Biochemist: The target is a chemosensory protein from Arctia plantaginis: MKLLLLLSTLVTLAVTAPSKETEILRDFDIDALFSNDEQRQAIFDCLLDKSPCGDTQRIKDSVIKIIKNKCGECNPEEKQKYERLMKTFHDKYGAVYNELMKKI

The starting nanobody, numbered sequentially along its chain, is: QVQLQESGGGLVQAGGSLRLSCAASGTIYVPFIMGWYRQAPGKQREWVAGITYSGRTKYADFVKGRFTISRDNAKNTVFLQMNSLKPEDTAVYYCNRSLVFYEPDDGPWGKGTQVTVSS

Predicted structure:
Amino acid sequence: MKLLLLLSTLVTLAVTAPSKETEILRDFDIDALFSNDEQRQAIFDCLLDKSPCGDTQRIKDSVIKIIKNKCGECNPEEKQKYERLMKTFHDKYGAVYNELMKKI
Amino acid sequence: QVQLQESGGGLVQAGGSLRLSCAASGTIYVPFIMGWYRQAPGKQREWVAGITYSGRTKYADFVKGRFTISRDNAKNTVFLQMNSLKPEDTAVYYCNRSLVFYEPDDGPWGKGTQVTVSS
Repeated sequence: MKLLLLLSTLVTLAVTAPSKETEILRDFDIDALFSNDEQRQAIFDCLLDKSPCGDTQRIKDSVIKIIKNKCGECNPEEKQKYERLMKTFHDKYGAVYNELMKKI
Repeated sequence: QVQLQESGGGLVQAGGSLRLSCAASGTIYVPFIMGWYRQAPGKQREWVAGITYSGRTKYADFVKGRFTISRDNAKNTVFLQMNSLKPEDTAVYYCNRSLVFYEPDDGPWGKGTQVTVSS
């Protein structure tokens, strides 16, 4: 009983603990990103290693990690947002999407 | 690099109002959340409110209902309307950008704007 409670507590903390990457996904303003061509292109160039990321390095690190683990640490609301983001990315910016998937 | 300039602070009586402004310039503004933070003497800086470019807002529990964050995207300016001010609201107020509502970016802070609420 006590060992099972300890394991349950440790598993719960490991599984339910928020990661910085899922918090960024939750709070990130996707609509703003897709509405500003200059800043969107700068983020795309950063993601594809075509230019230094500068201020957007944390966005790149988050995007790469979330895509690689297929939103495995996401809660259901974050997963729904992830799926909407990835569909929009693929549908509107398919060439960038495909190039990114090859690199990661 | 983003540059931040806070203004609109001052001395006000308890129950009064102030409107703070934060002018932001520099690279990569649009995808970041803009937030207000405050620091009273001898205390740690604390998050007050945040707003996304699209207008979604969140507030710390202690200011709910008294403060309203807003933004003017054409001017790259964020505002904090502070009503029903209390002496406990006395602090230097700062704006900063962030990727999550309550966690400020690592970049340099502005000078802030002093808010002093007298009883």

Structural biologist: The structures and the effect of every replacement are computed predictions, not measurements.

Biochemist: Give me a call on the binder's Arg97Lys with Tyr102His: keep, cut, or indifferent?

Structural biologist: Keep; predicted binding improves. In CDR3, Lys97 retains arginine's salt bridge to target Asp55, while His102 gives up tyrosine's hydrogen bond to target Glu23. Binder Lys58 also stops crowding the target's like-charged Arg26. Neither replacement can be credited alone, but both enter the parent, the best design so far, on which each variant is built.

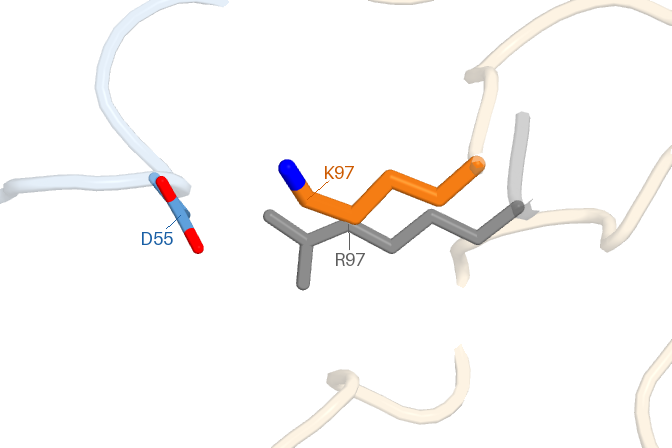
Arg97Lys beside target Asp55, with the old side chain gray, the new one orange and target residues blue. Dashes in these pictures mark polar contacts in a single prediction; some don't hold up in repeat predictions, and the text doesn't count them.

Biochemist: What's the verdict on Tyr29Arg?

Structural biologist: Favourable: modelled binding improves. This CDR1 tyrosine lies against target Gln39, Ala42 and Thr56. Arginine still touches Thr56, and adds a salt bridge to target Asp55 and a hydrogen bond to the backbone of target Cys53. Its positive charge probably suits that acidic spot. Arg29 joins the parent.

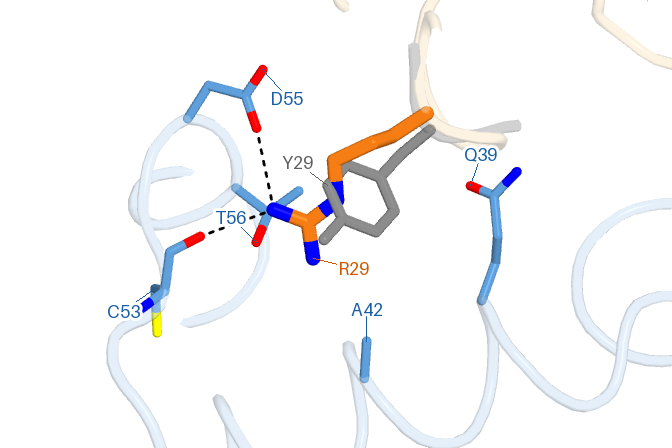
Tyr29Arg with target Gln39, Ala42, Cys53, Asp55 and Thr56.

Biochemist: Is the Leu99Asp variant a weaker or stronger partner for the target?

Structural biologist: Much weaker, the prediction suggests. Leu99 in CDR3 rests against target Ile24, Arg58 and Ile59. Aspartate forms a salt bridge with that arginine, but placing a charge against two isoleucines is probably costly. Binder Arg29 also loses its links to target Cys53 and Asp55. Leucine stays.

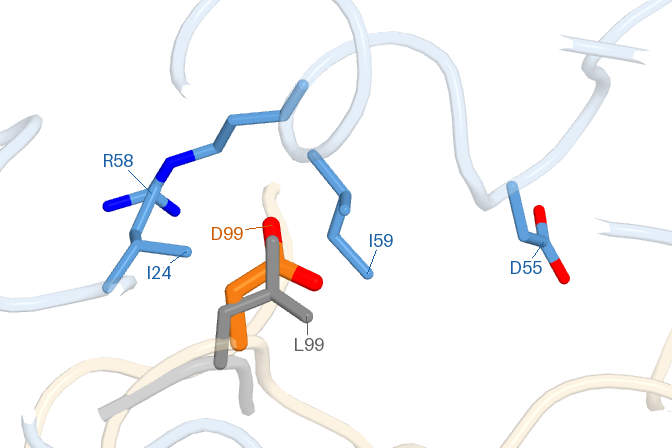
Leu99Asp with target Ile24, Asp55, Arg58 and Ile59.

Biochemist: Is binding preserved, improved, or reduced following Val100Ala?

Structural biologist: Preserved, by prediction. Valine in CDR3 touches target Glu23 and Ile24, whereas alanine reaches only Glu23, so the second contact seems dispensable. With nothing clearly gained, the parent keeps valine.

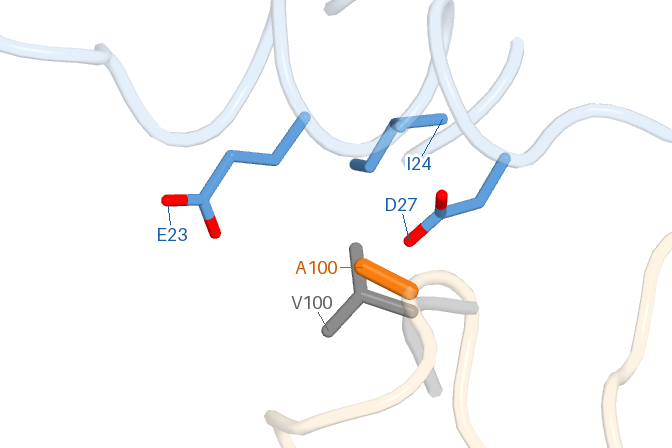
Val100Ala with target Glu23, Ile24 and Asp27.

Biochemist: Keep, cut, or indifferent on Arg29Trp?

Structural biologist: Cut; computed binding worsens. Tryptophan settles against target Gln39, Ala42 and Thr56, like the original tyrosine, and forfeits arginine's bonds to target Cys53 and Asp55. Binder Lys97 loses its bridge to Asp55 too. Charge appears more useful here than an aromatic ring.

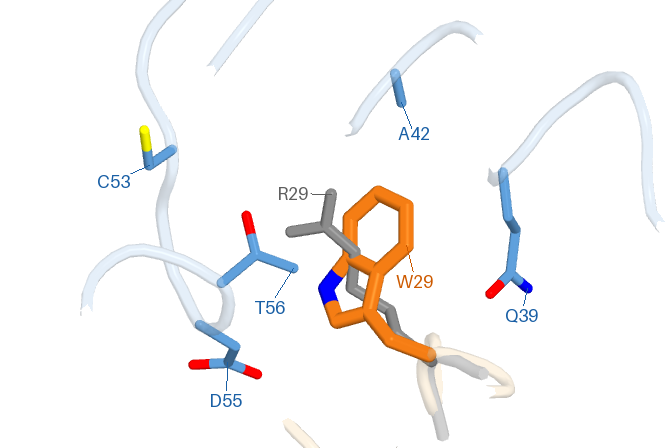
Arg29Trp with target Gln39, Ala42, Cys53, Asp55 and Thr56.

Biochemist: What's the verdict on Pro31Val?

Structural biologist: Favourable, with stronger predicted binding. Proline in CDR1 sits against target Phe28, Ile43 and Ile59; valine holds all of these and reaches Leu33 as well, plausibly fitting this hydrophobic patch better. Elsewhere, binder Phe32 meets target Thr56 and binder Lys58 pairs with target Asp27, though binder Thr52 loses its hydrogen bond to target Asp29. Val31 is carried forward.

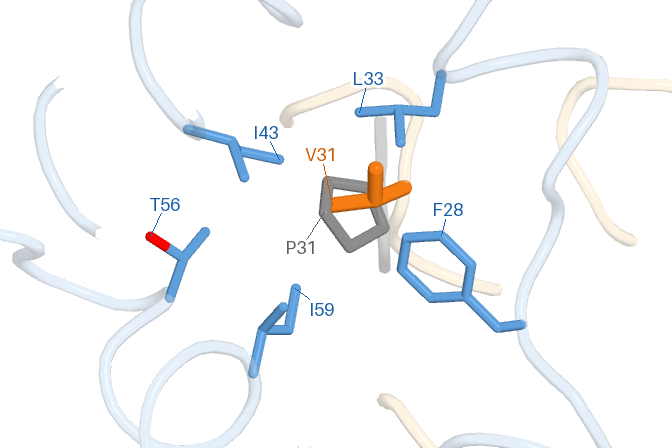
Pro31Val with target Phe28, Leu33, Ile43, Thr56 and Ile59.

Biochemist: Does Tyr53Gly make a weaker or stronger partner?

Structural biologist: Apparently neither, as modelled. This CDR2 position loses its contact with target Ala32, but its backbone hydrogen bond to target Asp29 survives without a side chain. The ring seems to add little overall, and the parent is unchanged.

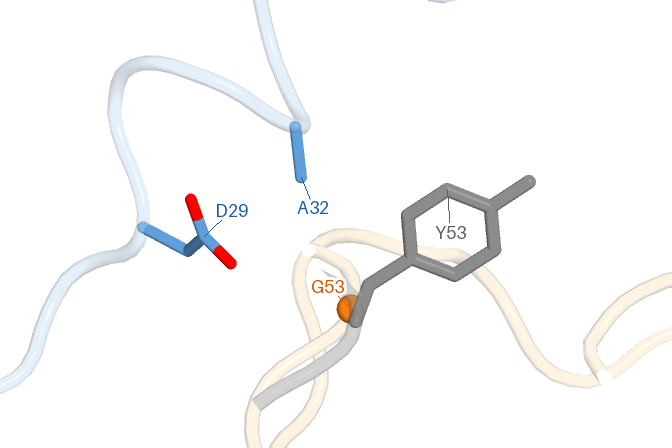
Tyr53Gly with target Asp29 and Ala32.

Biochemist: And is binding preserved, improved, or reduced with Tyr53Arg?

Structural biologist: Reduced, in the prediction, so tyrosine stays. Arginine keeps the same contacts with target Asp29 and Ala32, so those don't explain it. Binder Lys58 now sits near target Arg26, and repulsion between them may contribute.

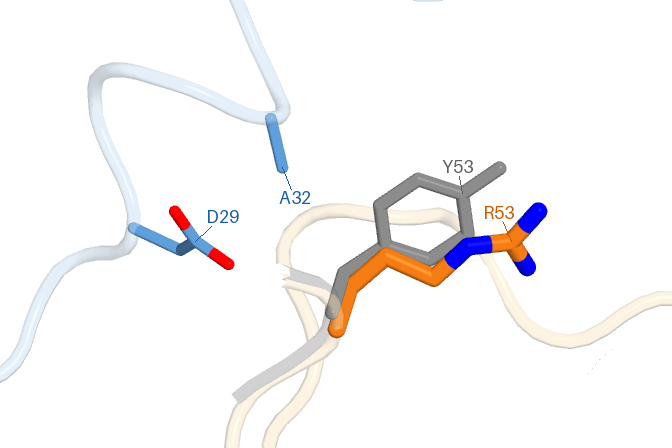
Tyr53Arg with target Asp29 and Ala32.

Biochemist: Give me a call on Ile28Phe.

Structural biologist: Indifferent; expected binding is flat. Isoleucine in CDR1 only grazes target Gln39. With phenylalanine, a backbone hydrogen bond to that glutamine appears, while binder Arg29 loses its bond to target Cys53. The two may offset each other. The parent keeps isoleucine.

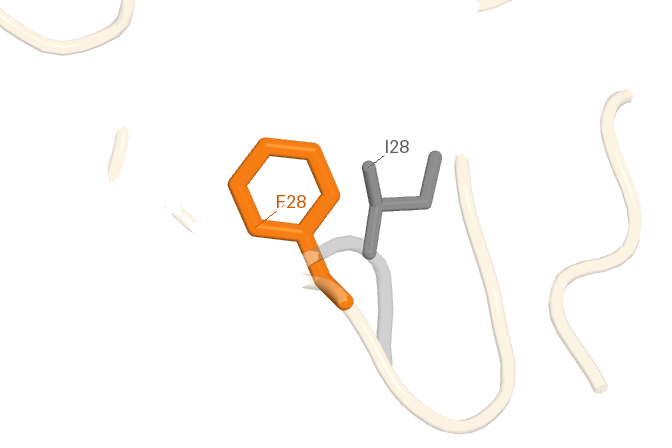
Ile28Phe, with no target residue near enough to be drawn.

Biochemist: What's the verdict on Ile33Val together with Phe101Ser?

Structural biologist: Unfavourable, with weaker computed binding. Both sit by target Asp27. Val33 in CDR1 makes fuller contact with it than isoleucine does, while Ser101 in CDR3 keeps the backbone hydrogen bond and trades the ring's packing for a side-chain hydrogen bond. Losing the ring may hurt, but the effects can't be separated. Neither is kept.

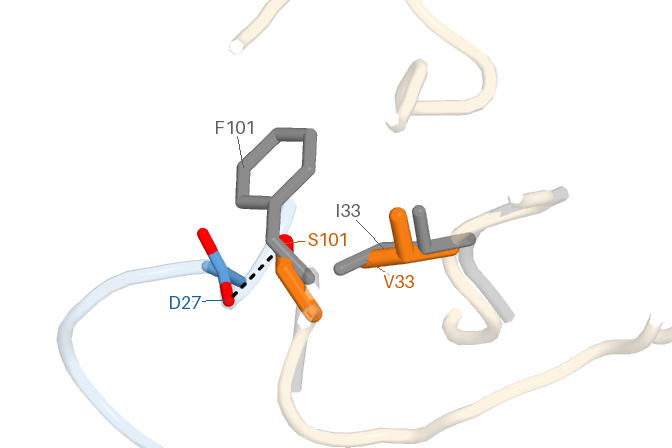
Phe101Ser and Ile33Val with target Asp27.

Biochemist: Is the Ser54Thr variant a weaker or stronger partner?

Structural biologist: Weaker, it appears from the model. Threonine preserves this CDR2 serine's backbone and side-chain hydrogen bonds to target Asp29, and also presses against target Asp29, Asp31 and Ala32. The extra methyl may crowd a tight polar site, so more contact needn't help. Serine stays.

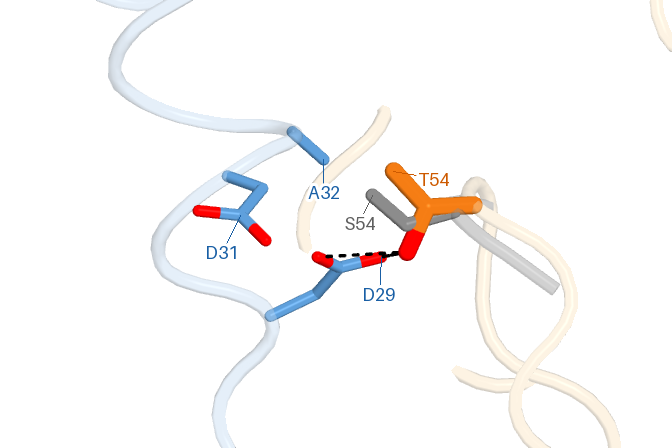
Ser54Thr with target Asp29, Asp31 and Ala32.

Biochemist: Is binding preserved, improved, or reduced following Val100Tyr?

Structural biologist: Greatly reduced, by prediction. Tyrosine keeps valine's contacts with target Glu23 and Ile24, reaches target Arg58 and hydrogen-bonds to target Ser62, while binder Val30 loses touch with target Asp-adjacent loop residue Asn36. Since alanine is tolerated here, I suspect the bulky ring disturbs how the binder sits. Valine remains.

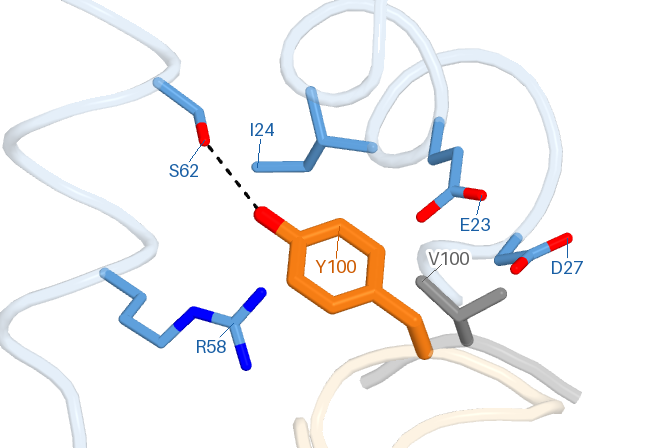
Val100Tyr with target Glu23, Ile24, Asp27, Arg58 and Ser62.

Biochemist: Your call on Val31Ile: keep, cut, or indifferent?

Structural biologist: Cut; modelled binding worsens. Isoleucine touches target Phe28, Leu33, Ile43 and Ile59 just as valine does, so the contacts offer no explanation. Perhaps the patch has little room for another carbon.

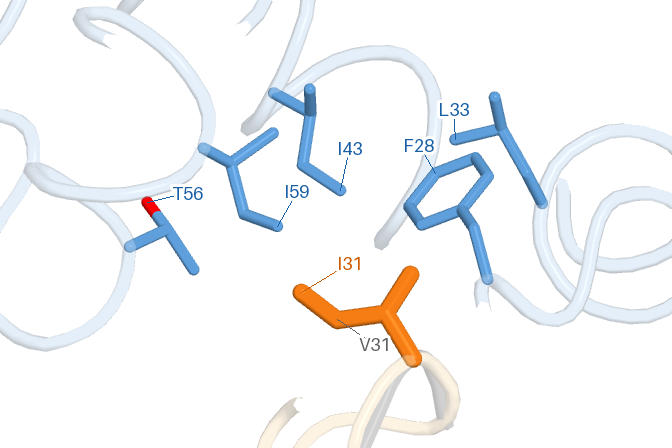
Val31Ile with target Phe28, Leu33, Ile43, Thr56 and Ile59.

Biochemist: What's the verdict on Thr52Gly with Arg56Thr?

Structural biologist: Very unfavourable, with far weaker predicted binding. In CDR2, Thr52 leans on target Asp29 and Arg56 lies near the target's like-charged Lys81; neither new residue makes a lasting contact. Any relief from repulsion seems outweighed, as binder Arg29 also lets go of target Cys53 and Thr56, and binder Val31 of target Leu33. Glycine might loosen the loop, but either replacement could be responsible. Both are dropped.

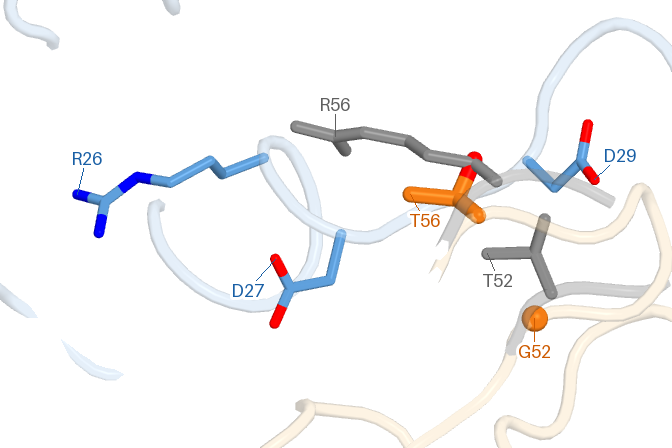
Arg56Thr and Thr52Gly with target Arg26, Asp27 and Asp29.

Biochemist: Does Phe32Ser with Tyr53Asp give a weaker or stronger partner?

Structural biologist: Far weaker, as computed. Phe32 in CDR1 covers target Asp55 and Thr56, and serine holds neither. Asp53 keeps tyrosine's contacts but brings a negative charge near target Asp29. Binder Lys97 also loses its bridge to target Asp55, and binder Val31 its contact with target Ile59. Lost packing, repulsion or both could be at work, and the parent takes neither replacement.

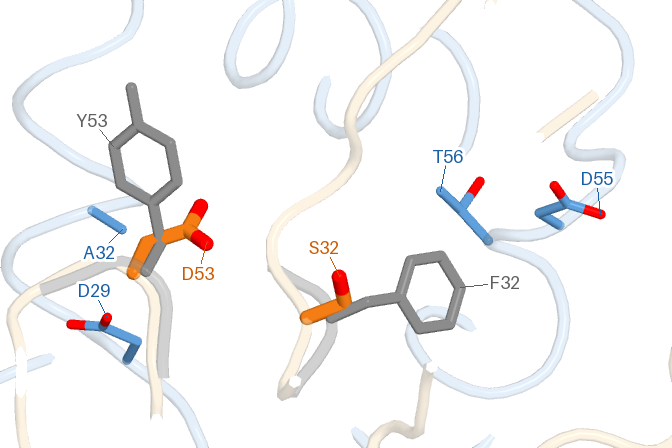
Tyr53Asp and Phe32Ser with target Asp29, Ala32, Asp55 and Thr56.

Biochemist: Is binding preserved, improved, or reduced after Ser54Ala?

Structural biologist: Reduced, according to the model. Alanine retains the backbone hydrogen bond to target Asp29 but lacks the hydroxyl for the side-chain one. Taken with threonine's result, that suggests a need for a hydroxyl with minimal bulk, so serine stays.

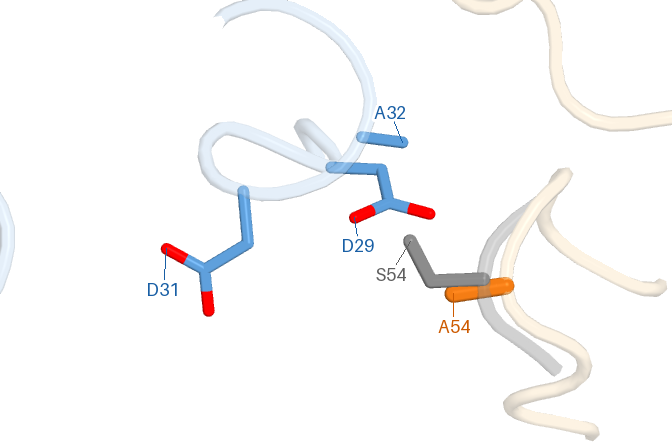
Ser54Ala with target Asp29, Asp31 and Ala32.

Biochemist: Give me a call on Thr27Ser.

Structural biologist: Indifferent; predicted binding is about level. This CDR1 threonine only brushes target Gln39, and serine makes no consistent contact, so there seems little to lose. The parent keeps threonine.

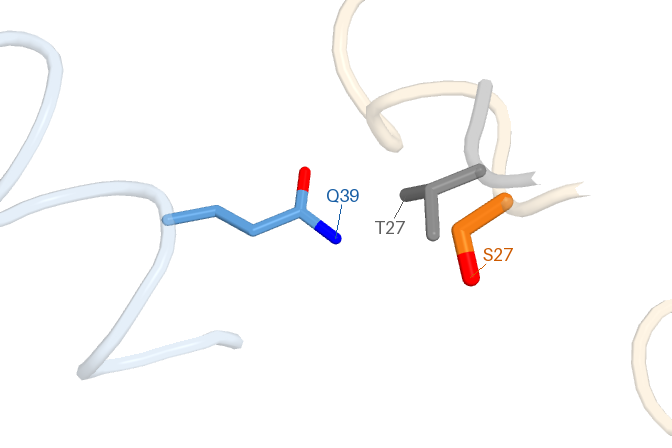
Thr27Ser with target Gln39.

Biochemist: Which design comes out best overall?

Structural biologist: The one carrying Tyr29Arg, Pro31Val, Arg97Lys and Tyr102His. It is predicted to bind far better than the starting nanobody, with a confidently modelled interface: QVQLQESGGGLVQAGGSLRLSCAASGTIRVVFIMGWYRQAPGKQREWVAGITYSGRTKYADFVKGRFTISRDNAKNTVFLQMNSLKPEDTAVYYCNKSLVFHEPDDGPWGKGTQVTVSS

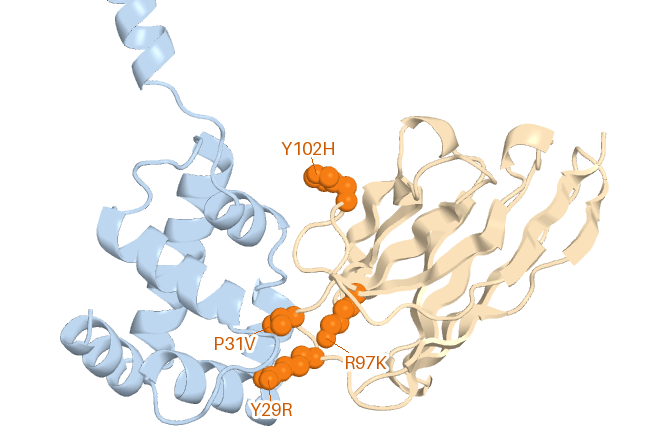
The whole final complex, with the target pale blue, the binder pale orange and side chains that differ from the start as orange spheres.

Biochemist: So what does this target want from a binder?

Structural biologist: The predictions favour positive charge around target Asp55, supplied by binder Arg29 and Lys97, with Phe32 packed alongside. They favour aliphatic side chains against the hydrophobic surface: binder Val31 on target Phe28, Leu33, Ile43 and Ile59, and binder Leu99 on target Ile24 and Ile59. The small hydroxyl of binder Ser54 suits target Asp29, while binder Val30 and Phe101 make backbone hydrogen bonds to target Gln39 and Asp27, respectively.

In the binder, the predictions argue against aromatics at 29, isoleucine at 31, arginine at 53, threonine or alanine at 54, and especially aspartate at 99 or tyrosine at 100. Thr52, Arg56, Phe32, Ile33 and Phe101 are safest left alone, though that evidence comes only from paired replacements. Positions 27 and 28 look tolerant. Overall, matching charge and size appears to matter more than adding contacts.